Tuning a helical minibinder against a DUF892 family protein

We start with a 93-residue minibinder that lays its second and third helices against a mostly helical face of its target, a DUF892 family protein from a Verrucomicrobiaceae bacterium.

Target: MNALHELFFDQLRELHEMETRLGTELPPLGRLATDPRLASIIDRQGEDTANQYQALVAILSFHDEIPGNCNDAAMRAMLEGGRHHVEFMDDTTARDISLVGHCLRICHHQIASLVMSRRLSLRLGWNEEAGILQNLMDREILTAEELLILEEEI

Starting design: MSAKYELIKKIGDKIFKEVAKKNPSAKKHFDEFYEKLENAGKAIDSGNLTDLIADRLIGAAEFLYFAYPDLADPEDWDELFDLIYEWLEENKQ

From helix 3, the binder's Phe63 nestles among the target's Ala58, Ile59, Phe62, Glu128, Glu129 and Ile132. Its neighbours Phe66 and Ala67 also meet target Ile132, while binder Arg56 forms a salt bridge with Asp64 in a target loop. From helix 2, the binder's His29 and Glu32 lean on target Phe62, and just past helix 3, its Tyr68 hydrogen-bonds to target Glu128. Every structure and every change in binding here comes from computation, not measurement.

1. Does changing the binder's Glu32 to Val strengthen predicted binding? No, it stays about the same. Glutamate and valine both rest against target Phe62 from helix 2, and binder Ala67 picks up a contact with target Glu128. Touching that ring apparently does not require an acidic side chain. We stay with the starting design.

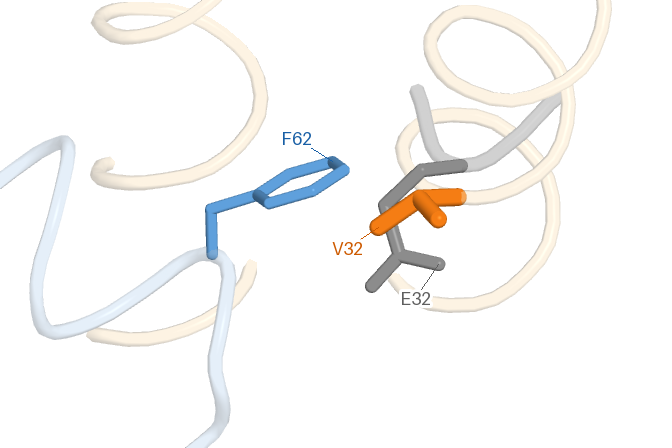
Binder Glu32 to Val beside target Phe62, with the old side chain in gray, the new one in orange and the target in blue. Throughout, dashed lines are the polar contacts of just the one model drawn; a bond that most other predictions lack is treated as absent in the text.

2. Is the Asp55 to Trp mutant expected to hold onto the target as well as before? No, it is predicted to hold on less well. On binder helix 3, aspartate only grazes target Ser61. Tryptophan spreads over the target's Val57, Ser61, Glu65, Ile66 and Pro67, with a backbone hydrogen bond to Ser61. These added contacts do not explain the loss, and they warn us that more contact need not mean a better design. Asp55 stays.

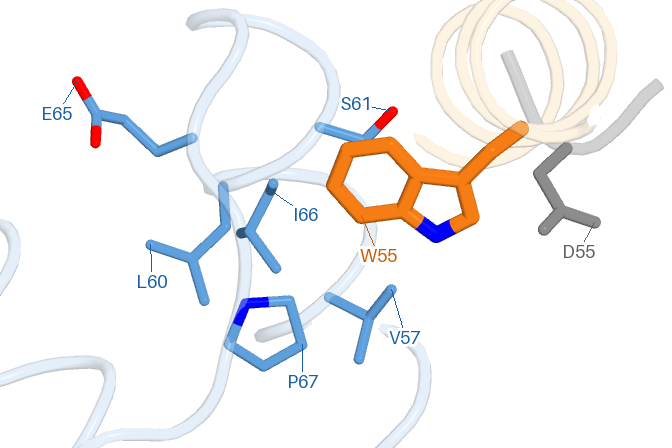
Binder Asp55 to Trp, with target Val57, Leu60, Ser61, Glu65, Ile66 and Pro67.

3. His29 to Leu in the binder: keep or toss? Toss; predicted binding worsens. Histidine, on helix 2, lies against the target's Phe62 and Glu128, whereas the mutant cannot be placed reliably on the target. A flat, polar ring plausibly suits a spot between an aromatic and an acidic residue better than a purely hydrophobic side chain does.

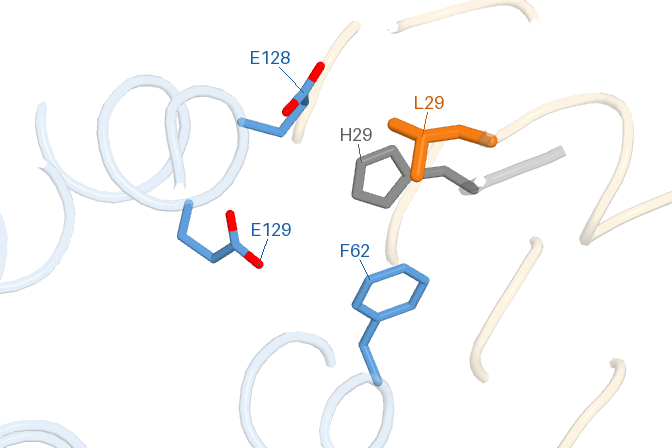
Binder His29 to Leu, with target Phe62, Glu128 and Glu129.

4. Briefly, what does the binder substitution Ala67 to Ser do to computed binding? It impairs it severely. Alanine's methyl group, at the end of helix 3, touches target Ile132, and with serine no dependable arrangement of the complex emerges. The added hydroxyl may be costly to bury against a hydrocarbon side chain that offers it no hydrogen bond. We keep alanine.

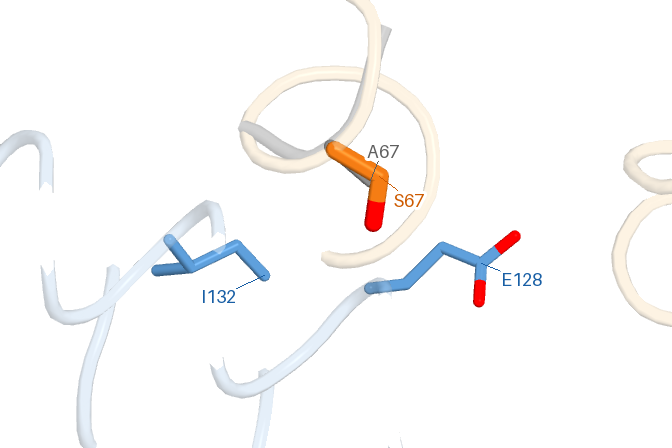
Binder Ala67 to Ser, with target Glu128 and Ile132.

5. In which direction does the binder's Phe66 to Ser push predicted binding? Steeply downward. From helix 3, the phenyl ring covers the target's Asn51, Gln54, Ala55 and Ile132. How the mutant sits is uncertain, but a small, polar serine would presumably leave most of that surface bare. Phe66 remains.

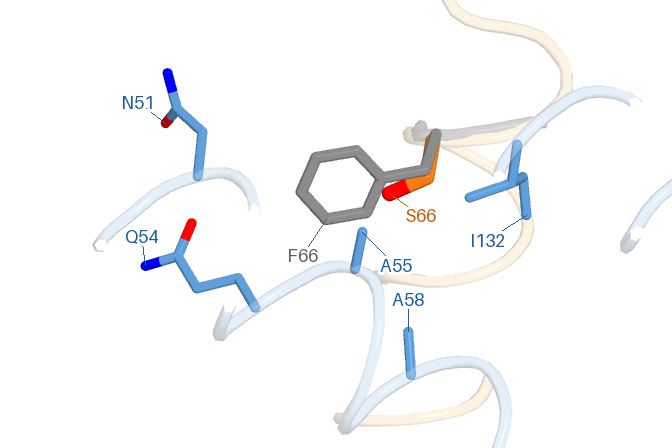
Binder Phe66 to Ser, with target Asn51, Gln54, Ala55, Ala58 and Ile132.

6. Would you expect Gly59 to Leu in the binder to damage binding? It doesn't; predicted binding improves. Lacking a side chain, glycine hardly reaches the target's Ala58 and Ser61. Leucine settles against both and against target Val57, while binder Lys28 gains contact with target Phe62. Leucine probably fills a gap, and it may also steady helix 3, since it favors helices far more than glycine does. This mutant becomes the best design so far.

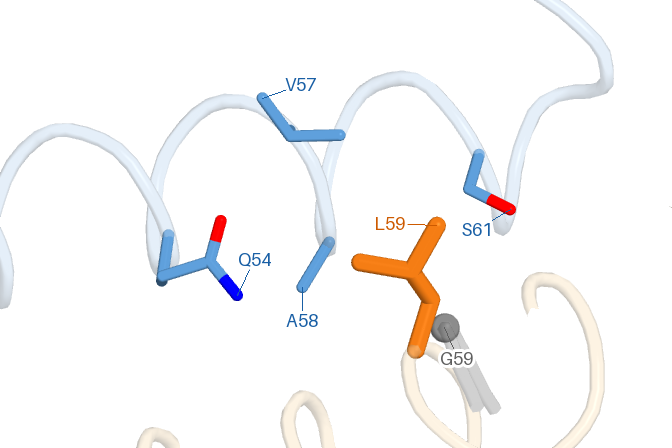
Binder Gly59 to Leu, with target Gln54, Val57, Ala58 and Ser61.

7. Does changing the binder's Phe63 to Tyr strengthen predicted binding further? No, it gets weaker. The ring still meets the target's Ala58, Ile59, Phe62, Glu129 and Ile132, and gains a hydrogen bond to Glu129, but loses touch with Glu128. Perhaps the new bond does not repay the cost of stripping water from the hydroxyl and fitting it into a partly hydrophobic site. We retain Phe63.

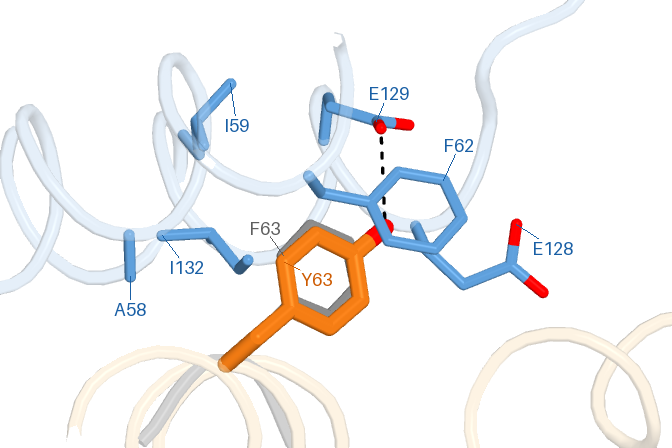
Binder Phe63 to Tyr, with target Ala58, Ile59, Phe62, Glu128, Glu129 and Ile132.

8. Does the Arg56 to Thr mutant still hold onto the target as well in the prediction? No, it is computed to hold on far less well. Arginine reaches from binder helix 3 to pair with target Asp64, while the short, neutral threonine makes no lasting contact with the target. Losing that salt bridge is the likely cause, and Arg56 stays.

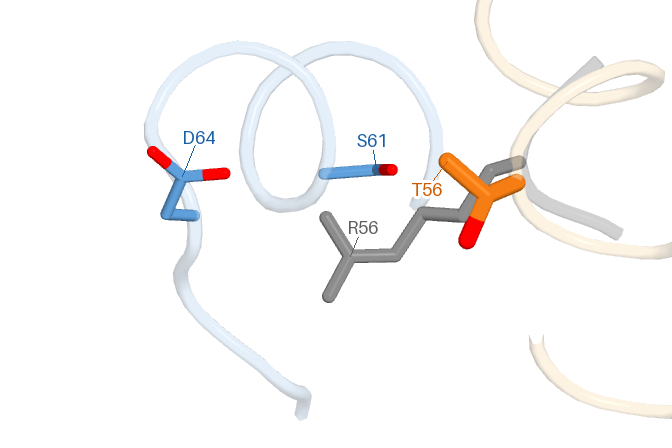
Binder Arg56 to Thr, with target Ser61 and Asp64.

9. Phe66 to Val in the binder: keep or toss? Toss; predicted binding worsens greatly. We give up the ring that lies on the target's Asn51, Gln54, Ala55 and Ile132, and the mutant has no trustworthy placement. Since valine and serine both fare badly, hydrophobic character alone seems insufficient here, and the ring's reach and flat face probably matter.

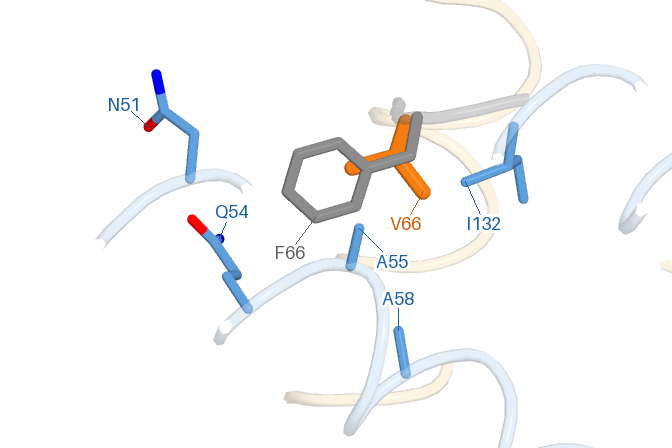
Binder Phe66 to Val, with target Asn51, Gln54, Ala55, Ala58 and Ile132.

10. In brief, what does the binder's Leu59 to Phe do to modelled binding? It has next to no effect. Phenylalanine keeps leucine's contacts with the target's Val57 and Ser61, though not with Ala58. This patch seems to accept either hydrophobic shape without rewarding the extra bulk, so we continue with leucine.

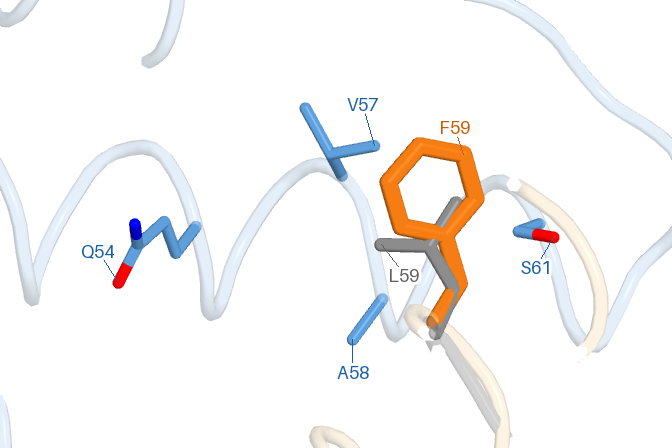
Binder Leu59 to Phe, with target Gln54, Val57, Ala58 and Ser61.

11. Which way does Lys36 to Arg in the binder push predicted binding? Upward. Lysine, on helix 2, has no consistent partner on the target, but arginine hydrogen-bonds to both the backbone and the side chain of target Ser61. The charge is unchanged, so the gain likely comes from arginine's longer reach and its broad array of hydrogen-bond donors. Arg36 joins Leu59 in the best design so far.

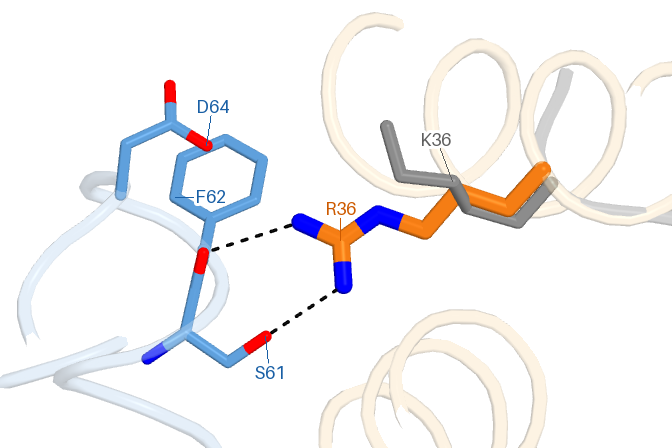
Binder Lys36 to Arg, with target Ser61, Phe62 and Asp64.

12. Does the binder substitution Ala67 to Tyr damage computed binding? It does, and badly. Alanine fits against target Ile132, while the mutant finds no convincing position on the target. Tyrosine is probably too bulky for the space. Taken with the serine result, this suggests a site that needs something both small and nonpolar, and Ala67 remains.

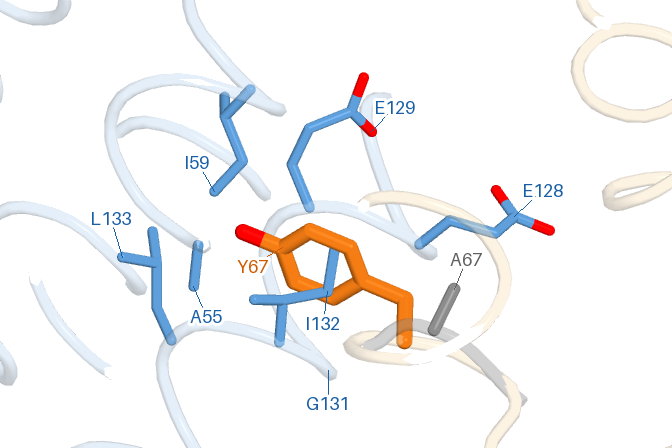
Binder Ala67 to Tyr, laid onto the earlier design's pose, with target Ala55, Ile59, Glu128, Glu129, Gly131, Ile132 and Leu133.

13. Do Ser25 to Asn and Leu52 to Glu, made together in the binder, strengthen predicted binding? Yes, they do. On helix 2, serine's hydrogen bond to target Glu128 gives way to a glancing touch from asparagine. On helix 3, neither leucine nor glutamate at position 52 engages the target steadily. Elsewhere, binder Ala67 gains contact with target Glu128, and binder Glu32 comes near the like-charged target Asp64. These contacts do not explain the improvement, and we cannot credit either substitution alone. Both enter the best design so far.

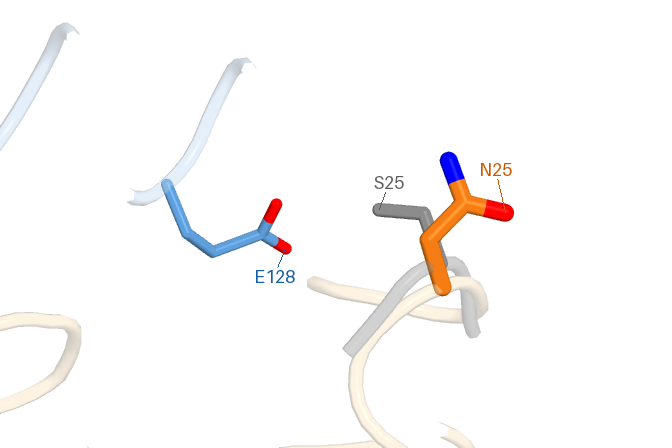
Binder Ser25 to Asn, with target Glu128.

14. With Glu32 to Lys and Asp76 to Glu, is the binder expected to hold on as well as before? No, its predicted hold is weaker. Lys32 still touches target Phe62 and replaces the like-charge approach to target Asp64 with a salt bridge. Position 76, on helix 4, has no regular target contact before or after. Binder Arg36 also pairs with Asp64 and binder Phe66 reaches target Asn51, but the binder's Phe63 and Ala67 both part from target Glu128. This mutant alone cannot tell us which substitution is responsible, and we take neither.

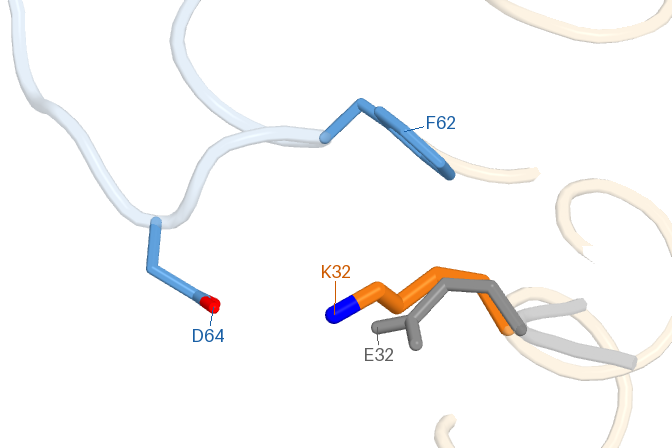
Binder Glu32 to Lys, with target Phe62 and Asp64.

15. Leu59 to Val with Phe66 to Trp in the binder: keep or toss? Toss; predicted binding falls sharply. The shorter valine keeps target Ser61 but lets go of Val57 and Ala58. Tryptophan keeps the target's Ala55 and Ile132 while trading Gln54 and Ala58 for Asn51. Around target Phe62, binder Ala60 gains contact, binder Lys28 loses it, and binder Arg36 moves its backbone hydrogen bond there from Ser61. Binder Glu32 also no longer sits close to target Asp64. Helix 3 may fit less well overall, but the blame cannot be divided between the substitutions.

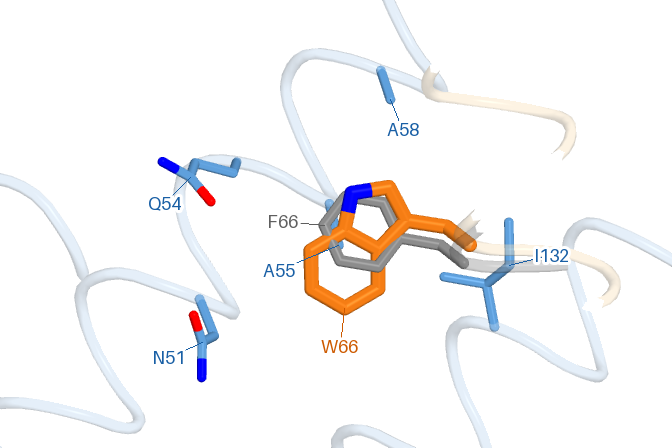
Binder Phe66 to Trp, with target Asn51, Gln54, Ala55, Ala58 and Ile132.

16. Briefly, what does the binder's Glu32 to Lys do to predicted binding by itself? Essentially nothing. Lysine stays against target Phe62, adds a hydrogen bond to its backbone and, like binder Arg36, forms a salt bridge with target Asp64. Binder Ala60 gains contact with Phe62 as binder Lys28 loses it, and binder Phe63 leaves target Glu128, so gains and losses may cancel. The earlier pair's decline thus seems to involve Asp76 to Glu, alone or in combination. We keep Glu32.

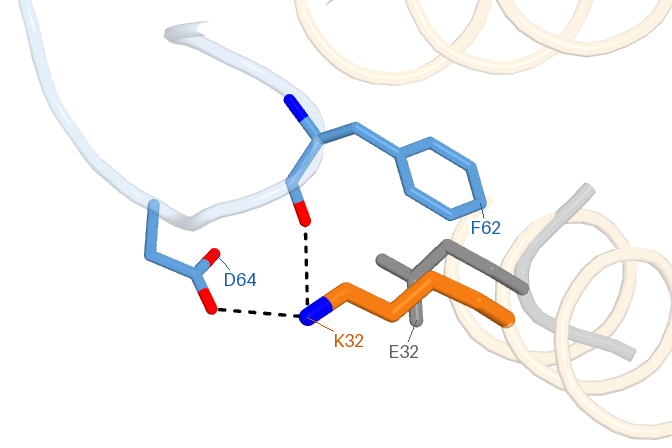
Binder Glu32 to Lys, with target Phe62 and Asp64.

17. In which direction does the binder's Pro69 to Lys push computed binding? Nowhere much; it stays put. In the loop after helix 3, neither residue makes a sustained contact with the target. Elsewhere, binder Phe66 gains target Asn51 and binder Lys28 loses target Phe62. The loop appears to tolerate a more flexible, charged residue, but with nothing gained, Pro69 stays.

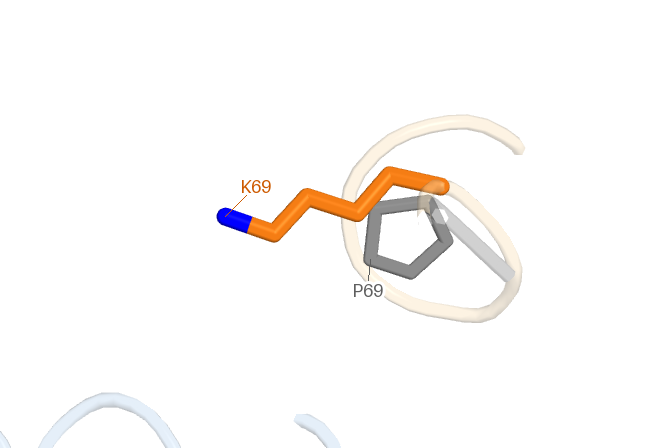
Binder Pro69 to Lys, with no target residue near enough to be drawn.

The best design overall is the thirteenth mutant, which carries Gly59 to Leu, Lys36 to Arg, Ser25 to Asn and Leu52 to Glu. It is predicted to bind far better than the starting design, and its interface is modelled with confidence.

Final design: MSAKYELIKKIGDKIFKEVAKKNPNAKKHFDEFYERLENAGKAIDSGNLTDEIADRLILAAEFLYFAYPDLADPEDWDELFDLIYEWLEENKQ

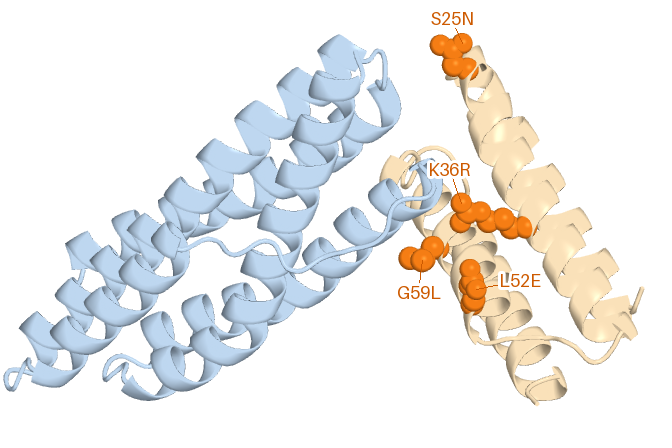
The whole final complex, with the target in pale blue, the binder in pale orange and the side chains that differ from the start as orange spheres.

So what does this target want from a binder? The predictions favor a closely fitted hydrophobic strip along binder helix 3. That means phenylalanine at 63 against the target's Ala58, Ile59, Phe62 and Ile132, phenylalanine at 66 over its Gln54, Ala55, Ala58 and Ile132, and a small, nonpolar alanine at 67. At binder position 59, either leucine or phenylalanine serves to cover the target's Val57 and Ser61.

Around that strip, they favor long, positively charged arginines, with binder Arg56 reaching target Asp64 and binder Arg36 reaching target Ser61, and they prefer histidine to leucine at binder position 29. The binder's Glu62 and Tyr68 hydrogen-bond to the target's Gln54 and Glu128 respectively, though neither is tested by substitution. Binder Asn25 and Glu52 are supported only as a pair, while positions 32 and 69 tolerate the single substitutions tried.

The predictions argue against shrinking the binder's Phe66, adding a hydroxyl or bulk at Ala67, putting tyrosine at 63 or tryptophan at 55, and giving up the Arg56 salt bridge. They also counsel against judging a design by an added contact alone, since a new hydrogen bond or salt bridge can appear with no gain in predicted binding.